# Editing a minibinder against a Rap1a immunity protein domain

The binder covers a largely nonpolar helical surface and an adjoining loop on its target, a Rap1a immunity protein domain-containing protein from Gammaproteobacteria. Glycines and an alanine leave shallow spaces between the larger side chains of this surface.

Target sequence: MHKILFLLTIILLSQPVAIRAQESPQVLGYGVKGCDHYNHSYNGWQEGQGDHIAEYIHYRDWLTGLVTGLSLATGTDVLKGVDVKGAMRRIQLYCDEHPTDDFFTASMDLIRLLSNLK

Starting binder, 69 residues: QKPLSPEYQELFERGARRFKEIKEKAKNGDPEAIELIEKNPGFKSFKFFLREFFRSMGLSDEEIDELLS

Predicted complex (target, then binder):
Amino acid sequence: MHKILFLLTIILLSQPVAIRAQESPQVLGYGVKGCDHYNHSYNGWQEGQGDHIAEYIHYRDWLTGLVTGLSLATGTDVLKGVDVKGAMRRIQLYCDEHPTDDFFTASMDLIRLLSNLK
Amino acid sequence: QKPLSPEYQELFERGARRFKEIKEKAKNGDPEAIELIEKNPGFKSFKFFLREFFRSMGLSDEEIDELLS
Repeated sequence: MHKILFLLTIILLSQPVAIRAQESPQVLGYGVKGCDHYNHSYNGWQEGQGDHIAEYIHYRDWLTGLVTGLSLATGTDVLKGVDVKGAMRRIQLYCDEHPTDDFFTASMDLIRLLSNLK
Repeated sequence: QKPLSPEYQELFERGARRFKEIKEKAKNGDPEAIELIEKNPGFKSFKFFLREFFRSMGLSDEEIDELLS
């Protein structure tokens, strides 16, 4: 592990990222948080609860990063003109119906619906 | 933990390459690239997204800083 990881790190600095993959990349950060946790944050933000506002902003910023990356990759606006705040509302509605899903899955469901990504 | 499908990994890597291209154009004075970076908070958010993506691959924070600088 140690020598192979070290060699893969050197290759990453000089090569495309796809070459290092003994481990598949994983969703981290706010994307792994459950739909129930997201809805708790969304509802508290809607009610003006200060501690929920910071949590909502973390979800929003994570989603904004995902959308920016996918839009760069495809050359299109993957939200098709829906703003991030409107996307957050639609994801809340999805999460009401799918409480065991995570925020990444909910986000990708909306993006696939709007942009025809697979 | 949920591994990314190869298709999503390819998309995120393609997005990362295009992000770097836009940064390089701005560094070289391209006014469209400069305006994109200045007026689009999504580039900052995507940089943080990429940090999480590269960390999941086992890169250290120092390696990620060098890659994203």

The binder's first and third helices lie against the target helix that includes Trp62 through Ala73, and the first also reaches target Phe104, Met108 and Arg112. The binder's N-terminal segment and the end of its third helix flank the target loop from Pro25 to Leu28.

All structures and binding outcomes described here are computed predictions, not measurements. Each trial edits the best design so far, called the template, and is compared with it.

Trial 1. F53L replaces a phenylalanine in the binder's third helix that rests against target Pro25. The variant's predicted grip on the target is tighter than before, and it becomes the template. Leu53 still meets Pro25, while the binder shifts and its Gln1 gains contact with target Leu28. Leucine keeps a nonpolar surface against the proline ring, and the benefit may come from the adjusted seating.

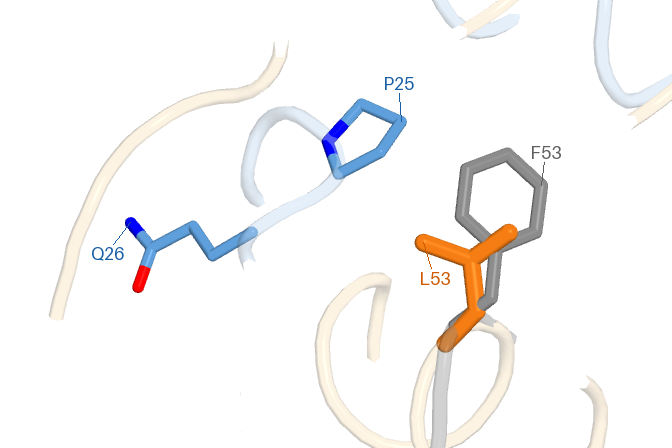
F53L beside target Pro25 and Gln26, with the old side chain gray, the new one orange and target residues blue. The close-ups each come from a single predicted structure, whose polar contacts are dashed; some don't hold up in repeat predictions, and the text doesn't count them.

Trial 2. R18I+G42M+E66V alters three binder helices. Arg18 hydrogen-bonds to the backbone of target Leu72 and Ala73 and leans on Leu72, the Gly42 backbone bonds to target Thr68, and Glu66 has no lasting contact. Together the edits greatly weaken predicted binding, and the template is kept. The variant cannot be placed reliably on the target. Loss of the arginine's hydrogen bonds or crowding at position 42 could be responsible, but this trial cannot separate the edits.

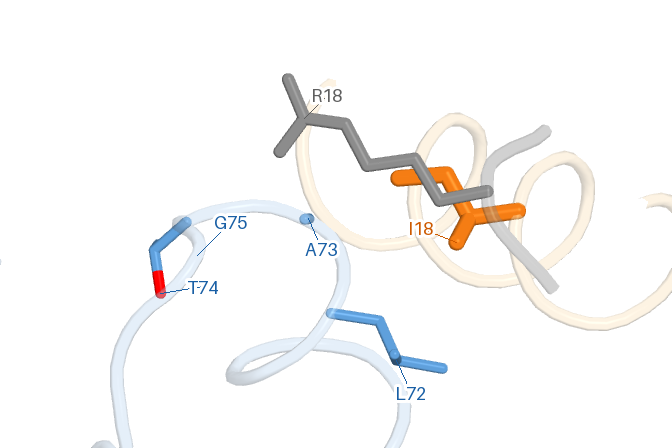
R18I with target Leu72, Ala73, Thr74 and Gly75.

Trial 3. R17K exchanges one positive side chain for another at a first-helix position that makes no persistent contact with the target. The edit has a neutral influence on modelled binding and is not carried forward. Lys17 also stays out of the interface, so a swap that preserves charge probably has little to disturb.

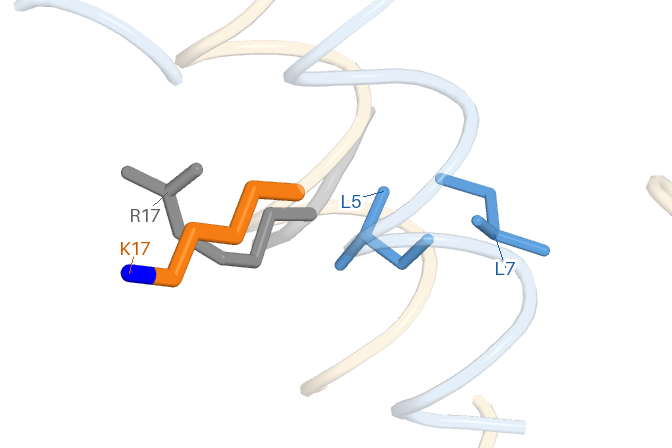
R17K with target Leu5 and Leu7.

Trial 4. E13A+F43V+S56N changes binder Glu13, which grazes target Leu8, and two third-helix residues. Phe43 lies against target Thr68, while Ser56 hydrogen-bonds to the backbone of target Gln26 and touches Gln26 and Leu28. The computed grip is far looser, so the template stands. Ala13 settles against Leu8, but Val43 hardly reaches Thr68, Asn56 retains only Leu28, and binder Gln1 leaves Leu28. The thinner packing and the missing hydrogen bond are both plausible causes.

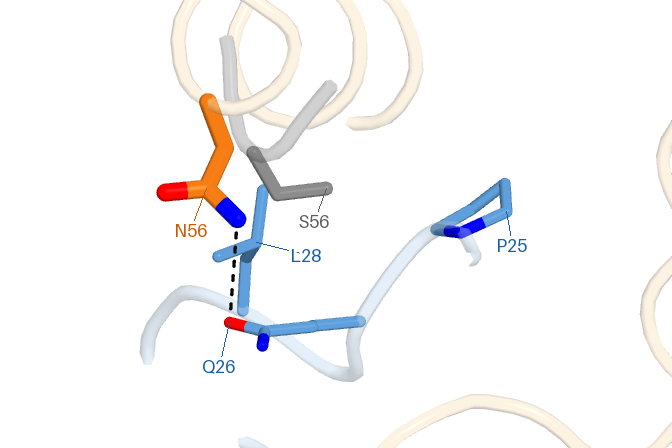
S56N with target Pro25, Gln26 and Leu28.

Trial 5. K20W puts a large aromatic ring in the binder's first helix, replacing a lysine with no regular partner on the target. The edit leaves predicted binding as it is and is set aside. Trp20 finds no partner either. Added hydrophobic area generally helps only when it can be buried, which does not appear to happen here.

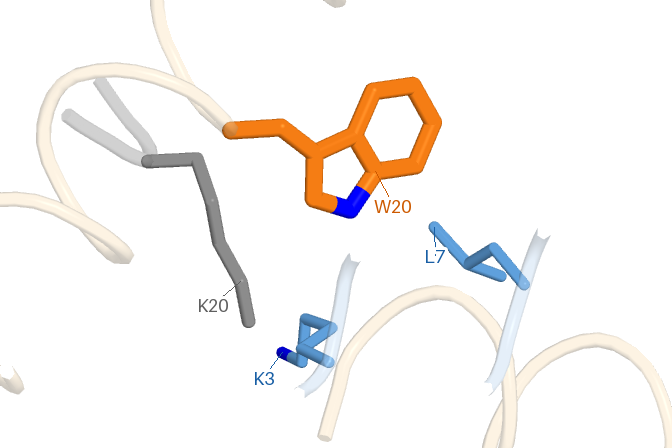
K20W with target Lys3 and Leu7.

Trial 6. L11I substitutes an isomer for the first-helix leucine that sits against target Leu70. The edit disfavors binding in the model, and Leu11 stays. Ile11 still touches Leu70, so the contacts alone do not explain the loss. Isoleucine branches closer to the backbone, which may suit the helix or the local packing less well.

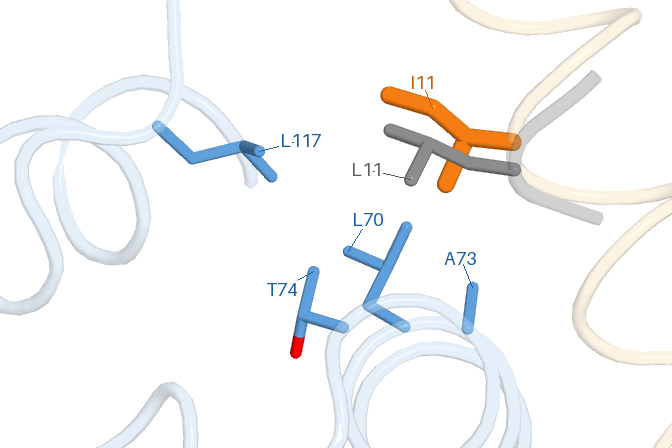
L11I with target Leu70, Ala73, Thr74 and Leu117.

Trial 7. L59M changes a binder loop residue that only brushes target Gln22. The expected grip is no tighter or looser than before, and the template is unchanged. Met59 makes no sustained contact, while binder Phe12 picks up target Phe104. Position 59 seems too peripheral for this exchange of nonpolar side chains to matter.

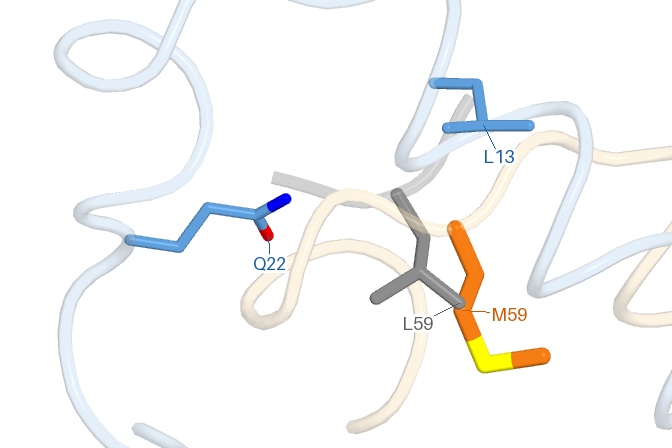
L59M with target Leu13 and Gln22.

Trial 8. R18F replaces the first-helix arginine that touches target Leu72 and bonds to the backbone of Leu72 and Ala73. This edit sharply weakens predicted binding and is dropped. No dependable bound arrangement emerges, and this time a single edit accounts for it. Backbone carbonyls near the end of a helix often lack partners, and arginine can donate hydrogen bonds to them. Neither a phenylalanine nor an isoleucine side chain can, which may also explain trial 2.

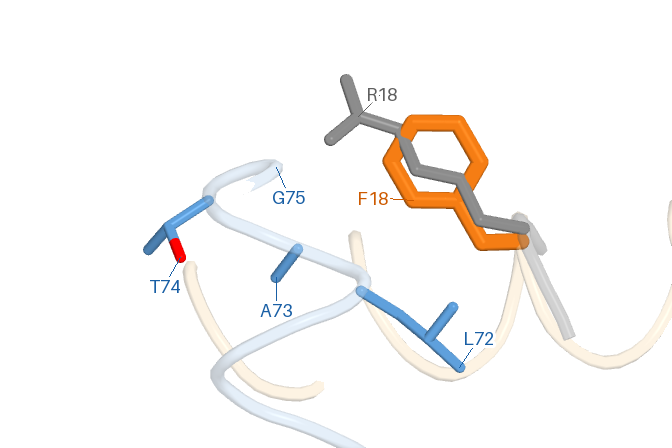
R18F with target Leu72, Ala73, Thr74 and Gly75.

Trial 9. R14L removes the binder arginine one helical turn earlier, which contacts target Ala73 and hydrogen-bonds to its backbone. The edit is neutral for computed binding, so the template keeps Arg14. Leu14 preserves the packing without the hydrogen bond, and binder Pro3 gains contact with target Gln26. Nonpolar contact is apparently enough here, so two arginines that reach the same target residue need not be equally important.

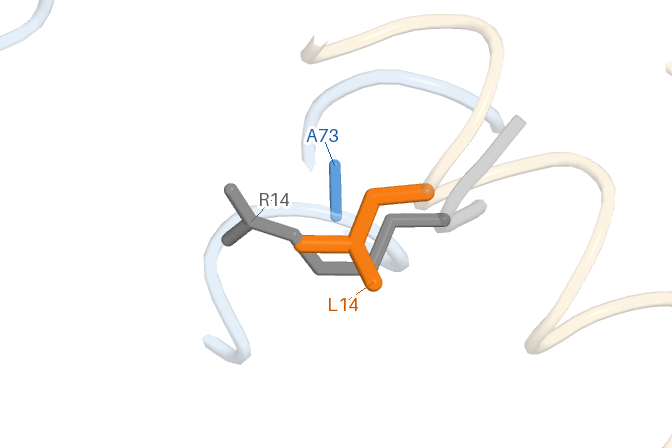
R14L with target Ala73.

Trial 10. M57H changes a third-helix methionine that lies against target Pro25. The variant's modelled grip is much looser, and Met57 is retained. His57 still meets Pro25, but neighboring binder Ser56 loses its hydrogen bond to the target Gln26 backbone. A rigid, more polar ring probably fits the proline less well than flexible methionine, disturbing the bond next door.

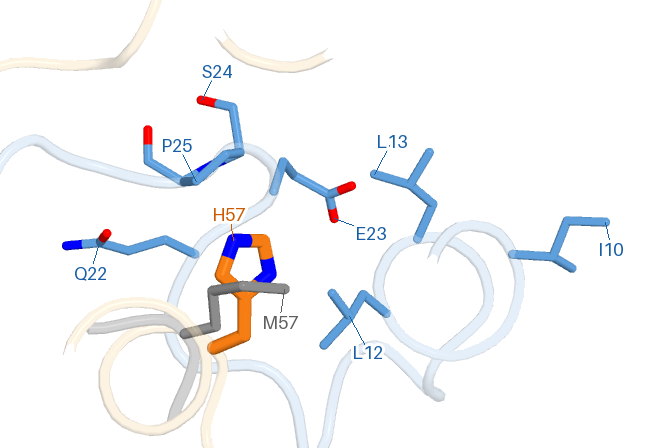
M57H with nearby target residues, including Gln22, Glu23, Ser24 and Pro25.

Trial 11. E52D+L53Y+R55Q edits the third helix, where Glu52 touches target Leu28, Leu53 touches target Pro25, and Arg55 has no stable contact. The combination strengthens predicted binding and becomes the template. Asp52 and Tyr53 keep the same partners, and Gln55 remains uninvolved. The binder shifts, bringing its Phe12 onto target Phe104. Its Gln1 leaves Leu28, and its Lys2 loses both a backbone hydrogen bond to target Val27 and a salt bridge to target Asp102. Better aromatic packing may outweigh these N-terminal losses, although no one edit can take the credit.

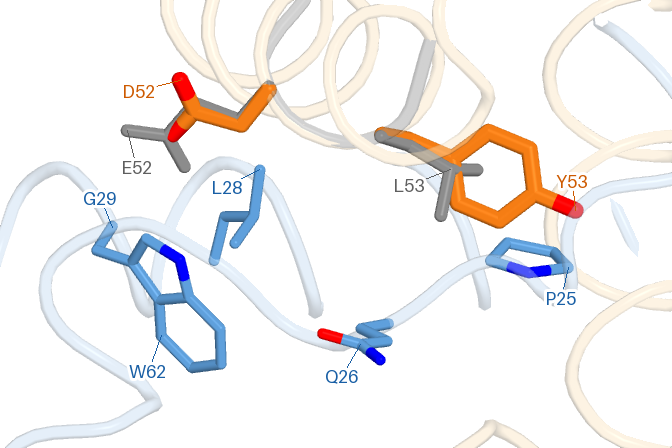
E52D+L53Y with target Pro25, Gln26, Leu28, Gly29 and Trp62.

Trial 12. K23R replaces a first-helix lysine that has no consistent contact with the target. The edit favors binding in the prediction and is carried into the template. Arg23 does not engage the target either, and binder Arg18 ceases to lean on target Leu72. The contacts do not explain the gain.

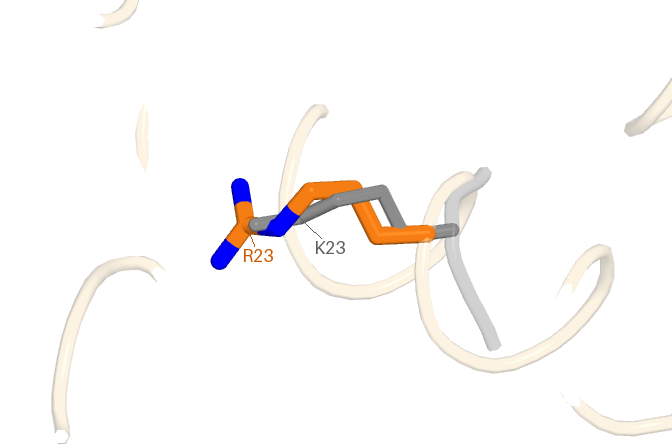
K23R, with no target residue near enough to be drawn.

Trial 13. S56H enlarges the third-helix serine that fits against target Gln26 and Leu28 and bonds to the Gln26 backbone. The predicted grip is looser than before, so Ser56 stays. His56 keeps only Leu28. Binder Ser45 loses its bond to the target Asp61 backbone, and binder Phe49 leaves target Gly65, although the Lys2 salt bridge and the Arg18 contact with Leu72 return. As with asparagine, the larger side chain probably cannot reproduce serine's close approach to the loop.

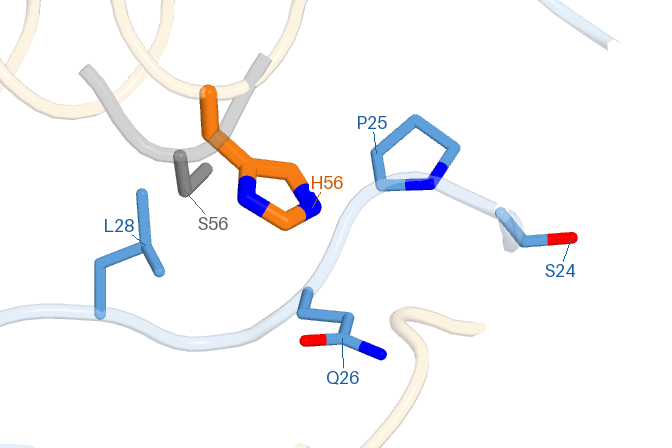
S56H with target Ser24, Pro25, Gln26 and Leu28.

Trial 14. K2H+R14M+S45Y spans the interface. Binder Lys2 skims target Gln26, Arg14 touches and bonds to target Ala73, and Ser45 bonds to the target Asp61 backbone while touching Thr64. The edits leave computed binding about as it is and are not adopted. His2 makes a backbone hydrogen bond with target Val27, bonds to Asp102, and contacts Val27 and Phe104. Tyr45 bonds to Asp61 and lies against it and Thr64, while Met14 keeps only the packing on Ala73. Binder Arg18 regains Leu72, and Phe49 loses Gly65. Gains and losses may cancel, or the new contacts may simply be worth little.

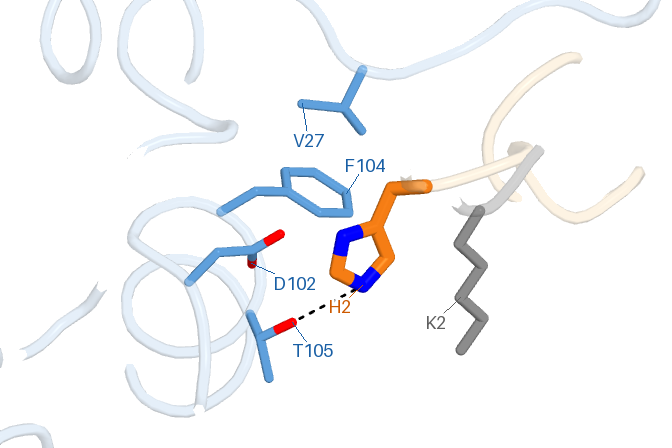
K2H with target Val27, Asp102, Phe104 and Thr105.

Trial 15. Q1I+F43S+Y53W replaces binder Gln1, which touches target Gln26, Phe43, which covers target Thr68 and Leu72, and Tyr53, which meets target Pro25. The set strongly disfavors modelled binding, and the template is kept. The variant's placement is too uncertain for new contacts to be read. Serine would remove most of the nonpolar surface at position 43, echoing trial 4, but tryptophan crowding the loop or the terminal edit could also contribute.

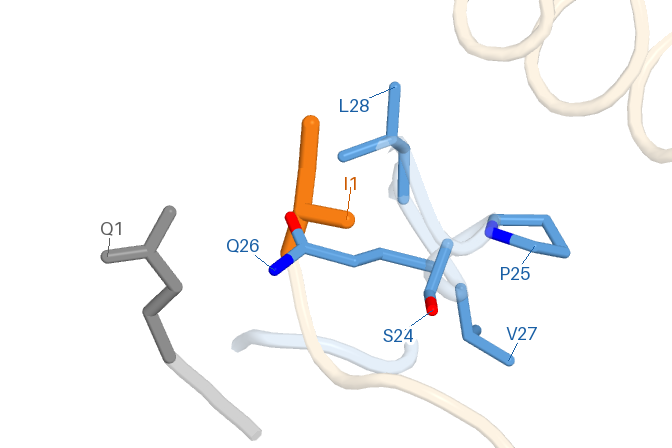
Q1I, with the variant overlaid on the template's pose, beside target Ser24 through Leu28.

Trial 16. D52E restores the original glutamate in place of the third-helix aspartate that touches target Leu28. The expected grip is essentially unchanged, and Asp52 remains. Glu52 touches Leu28 as well. Since either acid serves, the gain in trial 11 more likely came from L53Y, R55Q or both.

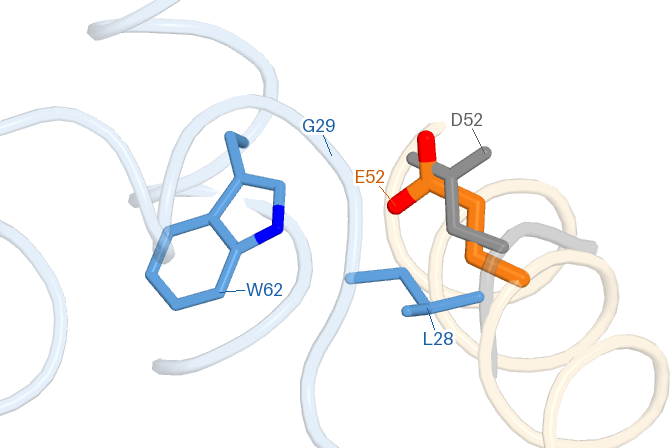
D52E with target Leu28, Gly29 and Trp62.

Trial 17. L11Y puts an aromatic ring in place of the first-helix leucine, which now contacts target Leu70 and Leu117. The edit leaves predicted binding much as it is, and the template keeps leucine. Tyr11 holds both partners and also reaches target Ala73 and Thr74. The site evidently has room, which supports the inference that isoleucine's difficulty lies in its branching.

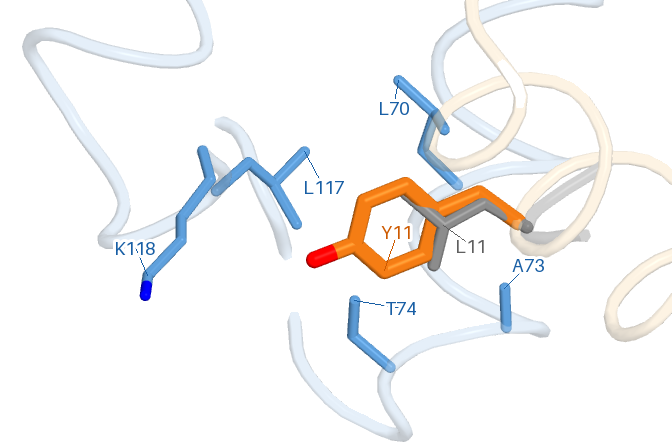
L11Y with target Leu70, Ala73, Thr74 and Leu117.

The best design is the template established in trial 12. It differs from the start by K23R+E52D+F53Y+R55Q and is predicted to bind far better, with a confidently modelled interface.

Final binder: QKPLSPEYQELFERGARRFKEIREKAKNGDPEAIELIEKNPGFKSFKFFLRDYFQSMGLSDEEIDELLS

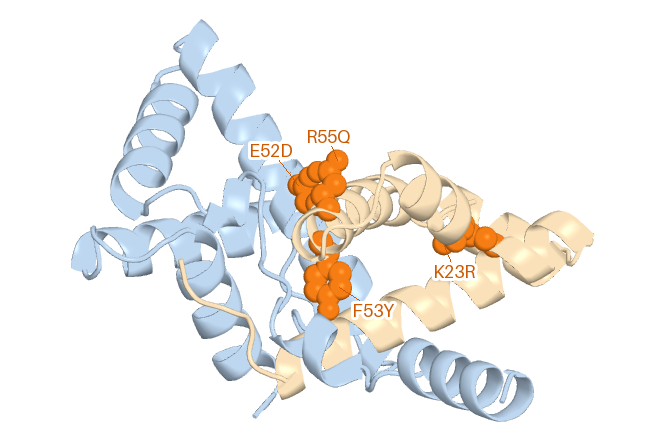
The whole final complex, with the target pale blue, the binder pale orange and side chains that differ from the start as orange spheres.

The predictions favor a binder that covers the target's helical face with large nonpolar side chains. Binder Phe43, Phe46 and Phe49 span target Trp62 to Leu72, while Leu4, Tyr8, Leu11 and Phe12 extend the cover across Leu70, Phe104 and Met108. Of these, only positions 11 and 43 are tested. Position 11 accepts leucine or tyrosine but fares worse with isoleucine. Phe43 appears worth keeping, although both of its smaller replacements come with other edits.

At the edges, the predictions favor hydrogen bonds to the target backbone, from arginine at binder position 18 to Leu72 and Ala73 and from a small serine at 56 to Gln26. Around target Pro25 they favor methionine at 57 and leucine or tyrosine at 53, the tyrosine tested only alongside Gln55. Arginine at 23 is preferred for reasons that remain unclear, while positions 14, 17, 20, 52 and 59 tolerate the substitutions tried. The changes to avoid, according to the models, are a nonpolar residue at 18, a larger side chain at 56 and histidine at 57.